Target, a DUF192 domain-containing protein from Pseudomonadota: MSDKWDEANRTGQPTQAQVKMESIEVVSGERRHRFMVEVMKTDADRARGLMFRSSMPQDNGMLFDFGQDQMVTMWMKNTYLSLDMVFIFADGRIHRIESRTEPQSEKTIASGVPVRAVLELNANVASRLNLKPGDKIVHPMFR

Starting minibinder, 65 residues: DTLKEMLEMADEFYEELEEYAKERGLKLPLNIRFIFTENLTKEDFREILEENKEEVREYLDEQAQ

Structure prediction before any mutation:
């Protein structure tokens, strides 16, 4: 218990024990990477996202499930974190990746086409894993 | 347009909470991303903002004690 808290304070990352997490896989070619994600399905859950959090563990993420294909726009003006945003089609294929979002940017970040989900990862995770449009996110929500 | 109006509502939300925190000698501790789906209405968004505003105020009140 205390070791998890000490580690979180030292790294600035909250522990997983505080939230319900689900497993996903991010697949690029033959490489597979497992992440534990909090799945946000309601407007209220999405609004609460990272609220009150200073960081997110490197092997964690937030998965926003829109329930259906939708045009979506993200706005980071009041966010001090830099994130990678992965826009995902209903079949689990990556549409596009917005890498290293600028903290507190007043610019909007649009999906550009209808998408089923957005996966938020810490900045630079997508580049470290060499994720590209067309790569696959594996989770039961995708066809 | 509706998106522009909701961005303005989000700005007001943040400014109100920032002032609320400042009055208590605190900084607003939020990492908020707003997510606008095409089916989100201004009325729904307003309700979301009000619910979150109350929750944040409760948090700030506890921190000020």
């Amino acid at each position: 218990m205390s070791d998890k808290w000490d580690e979180a304070n030292r790294t600035g990352q909250p522990t997983q024990a505080q939230v319900k997490m689900e497993s996903i896989e991010v697949v690029s070619g033959e490489r597979r990477h497992r992440f534990m994600v909090e799945v946000m399905k309601t407007d209220a859950d999405r609004a609460r996202g990272l609220m009150f959090r200073s960081s997110m563990p490197q092997d964690n993420g937030m998965l926003f499930d829109f329930g259906q294909d939708q045009m979506v726009t993200m706005w980071m003006k009041n966010t001090y974190l830099s994130l990678d945003m992965v826009f995902i089609f209903a079949d689990g294929r990556i549409h596009r990746i917005e890498s290293r979002t600028e903290p507190q940017s007043e610019k909007t970040i649009a999906s550009g086409v209808p998408v089923r989900a957005v996966l938020e990862l810490n900045a630079n995770v997508a580049s470290r894993l060499n994720l590209k449009p067309g790569d696959k996110i594996v989770h039961p929500m995708f066809r | 347009d509706t998106l522009k109006e909701m961005l303005e509502m989000a700005d007001e939300f943040y400014e109100e909470l920032e002032e609320y925190a400042k009055e208590r000698g605190l900084k607003l501790p939020l990492n908020i991303r707003f997510i606008f789906t095409e089916n989100l209405t201004k009325e729904d968004f307003r309700e979301i903002l009000e619910e979150n505003k109350e929750e944040v105020r409760e948090y700030l009140d506890e921190q000020a004690q």

The site centers on a target strand, V72 to K77, with which binder residues 32 to 36 pair through backbone hydrogen bonds. The binder's first helix lies over target W75, while its second helix and the loop around position 30 meet the target's D43 to F52 stretch. Structures and outcomes here are all computed, and nothing has been assayed. Each trial changes binder residues in the baseline, the best design up to that point.

The first trial engineers N39→D and L40→I into the loop after the strand, and is predicted to loosen binding. Position 39 only grazes target Q68 and Q70 either way. L40 rests against target D43, and isoleucine, branching closer to the backbone, largely gives up that contact.

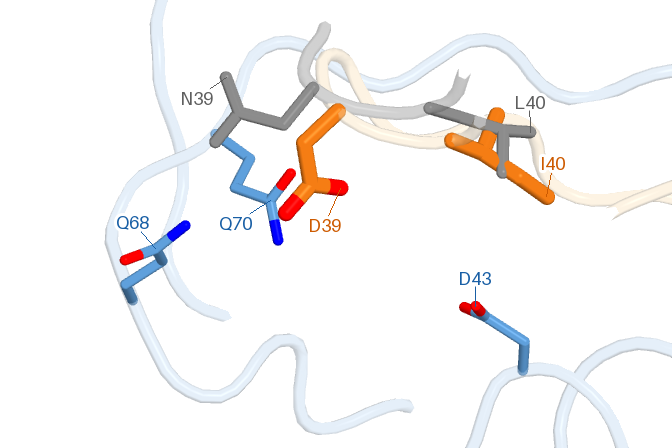
N39→D and L40→I near target D43, Q68 and Q70, with old side chains gray, new ones orange and target residues blue. These views use one predicted model apiece and draw its polar contacts as dashes; the discussion ignores those that don't recur across predictions.

The variant with L7→R and N39→V is likely to bind much less avidly than the baseline. The model cannot place it reliably. L7, in the first helix, covers target W75, and a charged arginine may be a poor substitute on that ring, though the valine could share the blame.

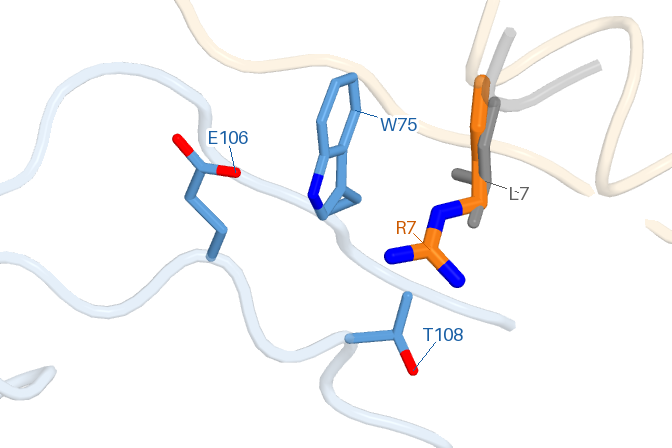
L7→R beside target W75, E106 and T108.

With R33→K and F36→W in the strand, the binder underperforms the baseline in prediction, and its position is uncertain. R33 forms a salt bridge with target E120, and F36 packs against target T73. Lysine keeps the charge and tryptophan the aromatic character, but similar chemistry does not guarantee the same fit.

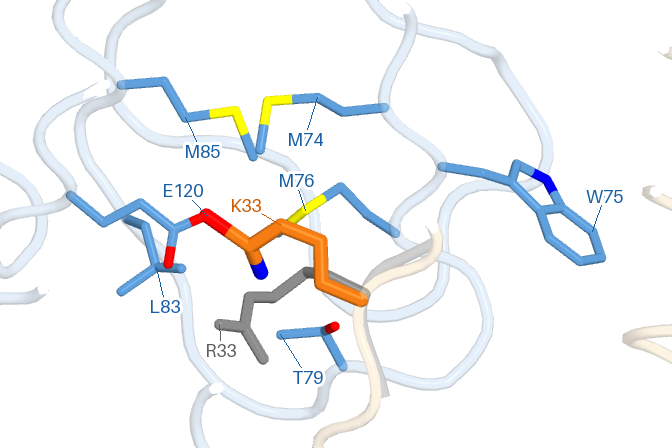
R33→K among target M74, W75, M76 and E120.

Predicted binding strength for N31→W with I48→K is lower than the baseline's. In the loop, N31 hydrogen-bonds to the backbone of target R53 and Y80. Tryptophan trades these bonds for packing on target S54, N78 and L81, probably a poor exchange. In the second helix, K48 still lies against target D43.

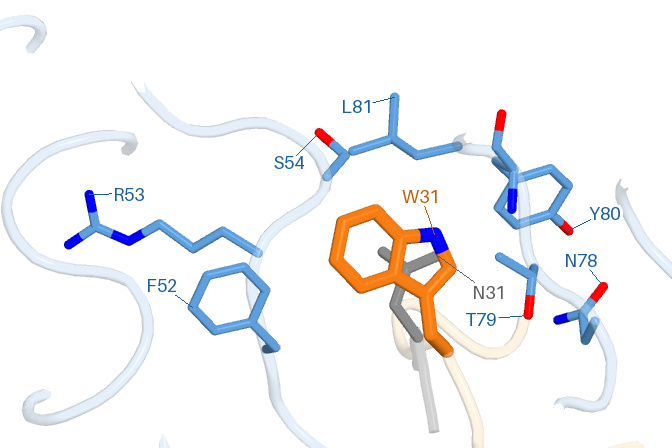
N31→W near target R53, S54, N78, Y80 and L81.

Together, A10→V and E38→L sharply reduce modelled affinity, and no dependable arrangement emerges. A10 sits against target W75, where valine may be too bulky. E38, just past the strand, hydrogen-bonds to the backbone of target M71, which a leucine side chain cannot do.

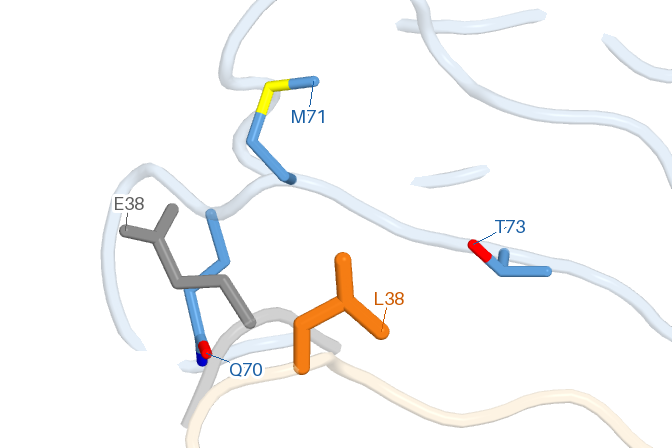
E38→L beside target Q70, M71 and T73.

The entry for L7→N with R33→M is a large predicted regression, with the docking unresolved. Asparagine offers target W75 less nonpolar cover than leucine. Methionine cannot form the salt bridge to target E120, but this pair cannot show whether that matters.

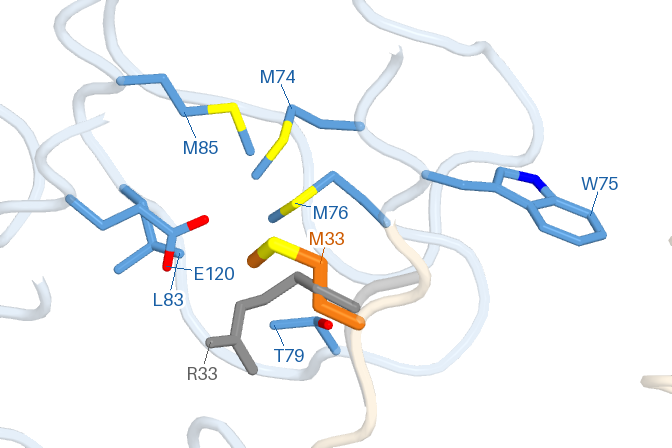
R33→M among target M74, M76, L83 and E120.

Introducing F36→H and I48→H is expected to loosen binding greatly, and leaves the binder without a well-defined position. The original residues pack on target T73 and D43, respectively, and the more polar histidines may serve those contacts less well.

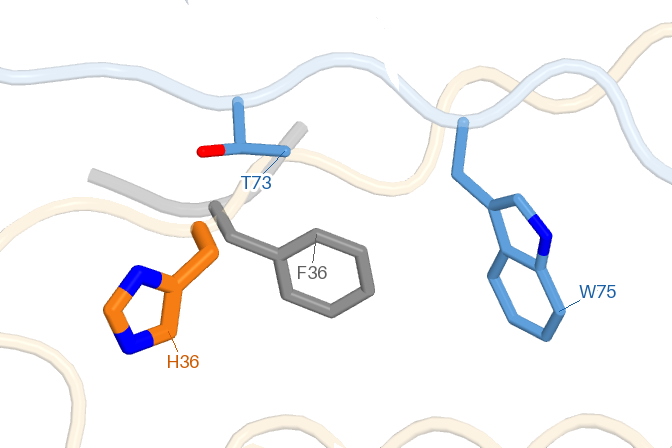
F36→H beside target T73 and W75.

The variant with L7→M and Y14→F is likely to bind about as well as the baseline, which is retained. Methionine still covers target W75 and also reaches target T108. Phenylalanine, in the same helix, keeps the packing on target N78 but lacks the hydroxyl that bonds to target Y80, so that bond appears dispensable.

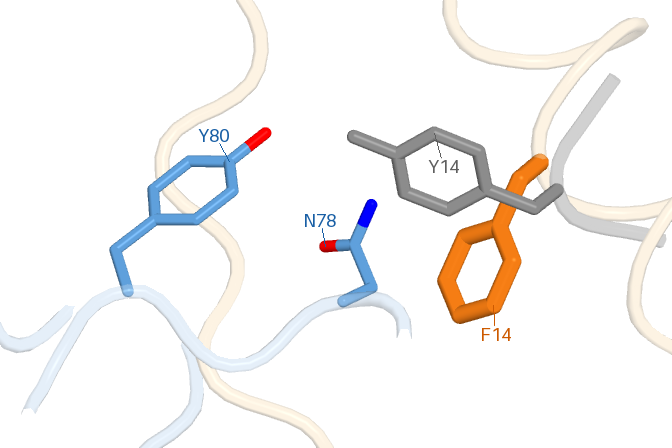
Y14→F beside target N78 and Y80.

With P29→K and E62→K, the binder is predicted to outperform the baseline, and both changes carry forward. In the loop, proline scarcely meets target F52, whereas lysine lies against target Y80. Nearby, binder N31 gains hydrogen bonds to target M51 and T79, so removing proline's rigid ring may let the loop settle differently. Position 62, in the second helix, makes no lasting contact either way, though its charge reversal could contribute.

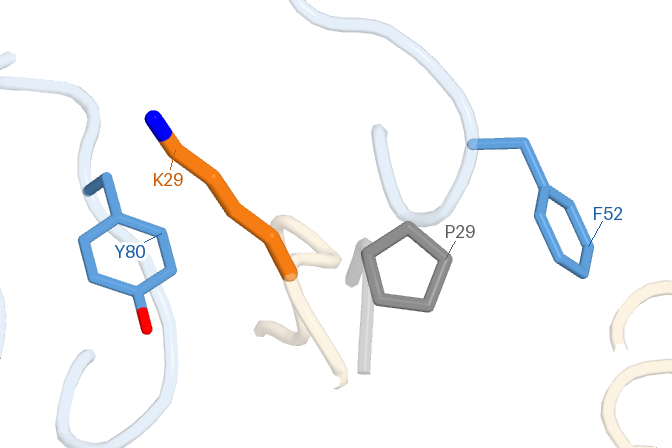
P29→K near target F52 and Y80.

Computed binding strength for Y14→Q with F36→N is far below the baseline's, and the model finds no convincing fit. Aromatic rings that pack on target N78 and T73 both give way to amides, and the lost nonpolar surface is a plausible cause.

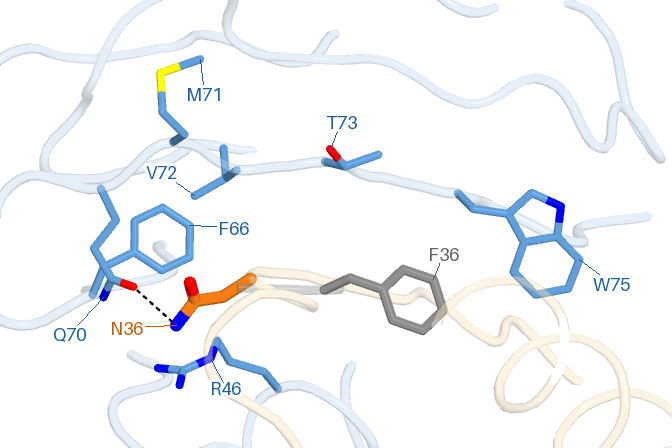
F36→N near target M71, V72, T73 and W75.

As a pair, R33→A and E55→D enhance predicted affinity, and both enter the baseline. Alanine gives up the salt bridge to target E120 and the packing on target L50 and M76, touching its surroundings only lightly. In the second helix, D55 keeps the salt bridge to target R48 but leaves target F52. Meanwhile binder L3 reaches target T73, and binder D11 and Y14 engage target W75. A small residue at 33 may let the first helix seat more closely, although the aspartate's share is unknown.

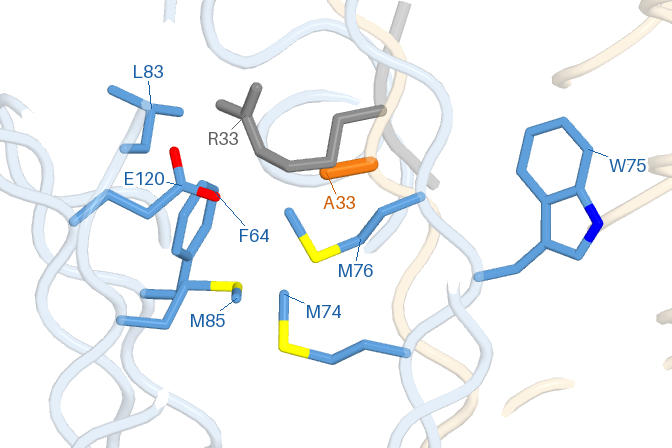
R33→A among target M74, W75, M76 and E120.

The entry for L30→T with F34→I is a steep predicted decline. Threonine keeps the loop's backbone bonds to target T79 and adds a bond to the backbone of target F52, but loses leucine's packing on target M51 and F52. In the strand, I34 holds target W75 but no longer reaches target A47. The added polar bond seems not to repay the lost packing.

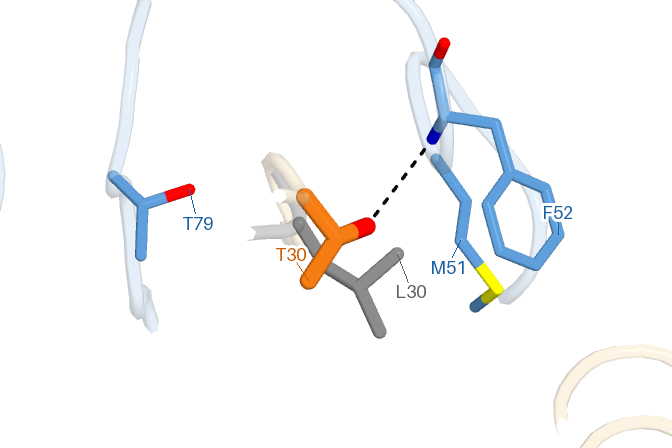
L30→T beside target M51, F52 and T79.

Engineered into the baseline, L30→I and F36→H are predicted to weaken binding severely. The binder docks differently. I30 has no stable partner, and H36 leaves target T73 for target R46, A47, M51 and E120. These new contacts belong to another arrangement and say little about histidine's fit at the original site.

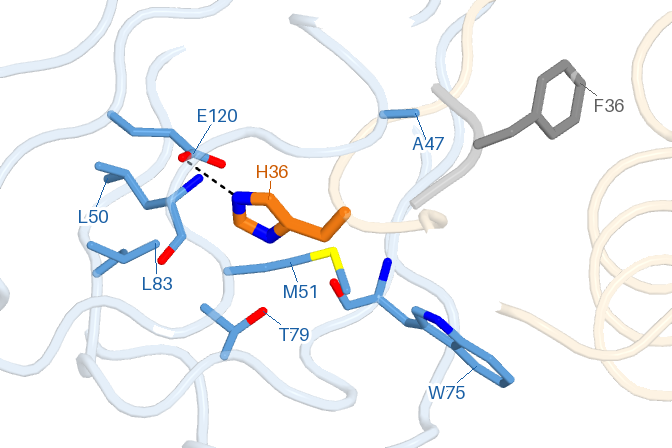
F36→H, with the old binder laid onto the new pose, near target A47, L50, M51, W75 and E120.

The variant with N31→E and N52→Y is likely to bind far less avidly than the baseline. By now N31 bonds to the backbone of target L50, M51, R53, Y80 and L81. Glutamate, longer and with no side-chain hydrogen to donate, keeps only the bonds to Y80 and L81. In the second helix, Y52 preserves contact with target R48 and M51, so position 31 is the likelier cause.

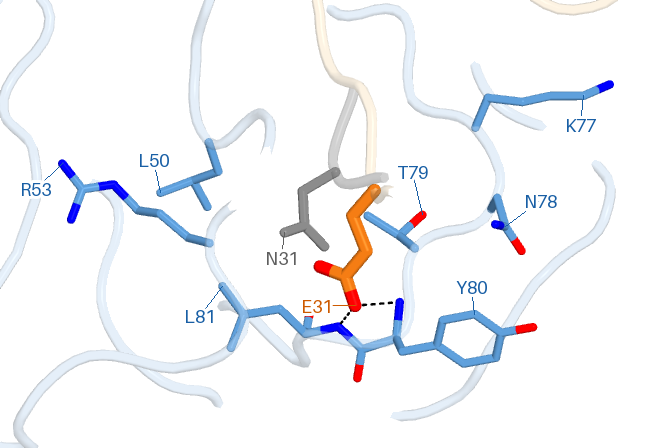
N31→E near target L50, R53, Y80 and L81.

With D11→I and N31→Q, the binder falls well short of the baseline in prediction. In the first helix, isoleucine replaces a hydrogen bond to target W75 with packing. Glutamine has asparagine's amide on a longer arm, yet loses the whole backbone network and merely rests on target N78. Reach appears to matter as much as chemistry here.

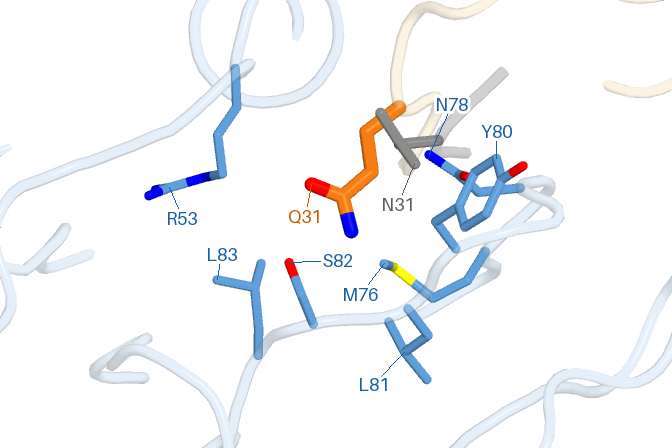
N31→Q near target R53, N78, Y80 and L81.

Modelled binding strength for A33→R with N52→L is lower than the baseline's. Arginine restores the salt bridge to target E120, but the contacts that binder L3, D11 and Y14 gained alongside A33 disappear, supporting the idea that a long side chain holds the helix away. L52 packs on target R48 and M51 but loses the hydrogen bond to R48, which may also cost something.

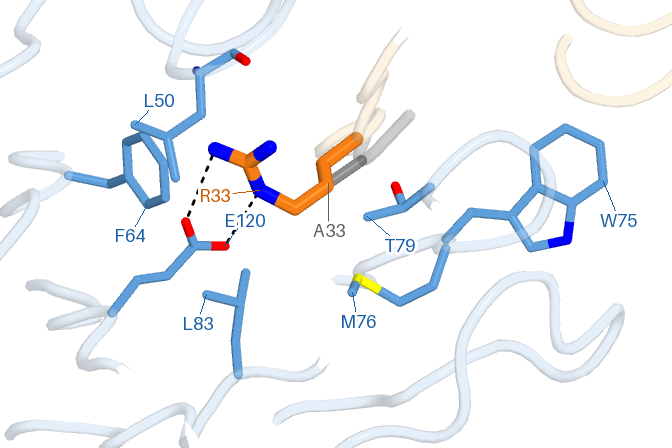
A33→R among target L50, M76, T79, L83 and E120.

In the complex, I32→K with Y59→M raises predicted affinity, and both are kept. In the strand, lysine retains the packing on target W75 and the backbone bond to target K77, and now lies along K77 too, presumably using its hydrocarbon stem. In the second helix, M59 moves from target F52 to target W5 and P14, extending the interface. Either change could account for the gain.

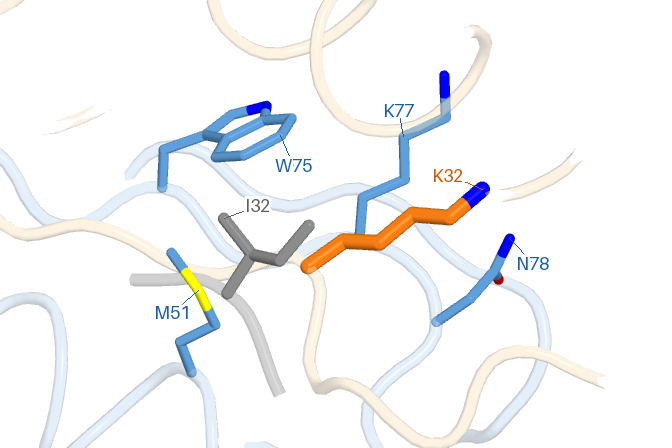
I32→K near target M51, W75, K77 and N78.

The best design carries P29→K, I32→K, R33→A, E55→D, Y59→M and E62→K. It is predicted to bind far better than the start, with a confidently modelled interface.

Final sequence: DTLKEMLEMADEFYEELEEYAKERGLKLKLNKAFIFTENLTKEDFREILEENKEDVREMLDKQAQ

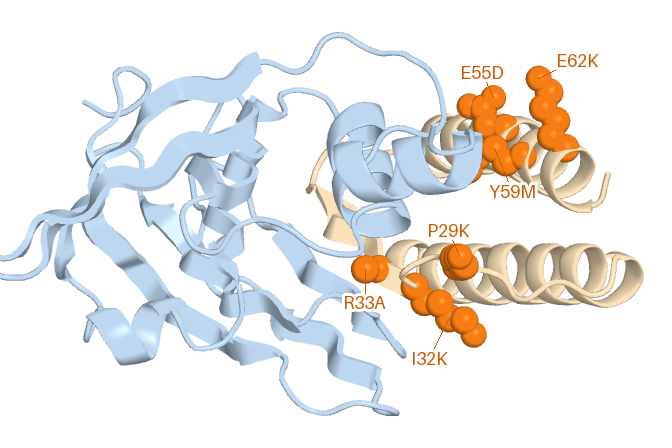
The whole final complex, with the target pale blue, the binder pale orange and side chains that differ from the start as orange spheres.

The predictions favor a binder whose strand pairs with the backbone of target M71 to K77 and whose nonpolar side chains surround target W75. That means leucine or methionine at binder position 7, alanine at 10, an aromatic ring at 14, and phenylalanine at 34 and 36. Binder I35, never varied, packs among target F64, F66, M74 and V118. In the loop, the predictions favor leucine at 30 against target M51 and F52, and asparagine at 31 to bond with the target backbone. They also favor a small residue at 33, even at the cost of a salt bridge, and accommodate lysines at 29 and 32. Binder V56, M59 and L60 supply a nonpolar face for target W5.

Since the changes come in pairs, these preferences are inferences. On that basis, the predictions argue against polar residues at 7 or 36, branching near the backbone at 30, and anything longer or bulkier than asparagine at 31.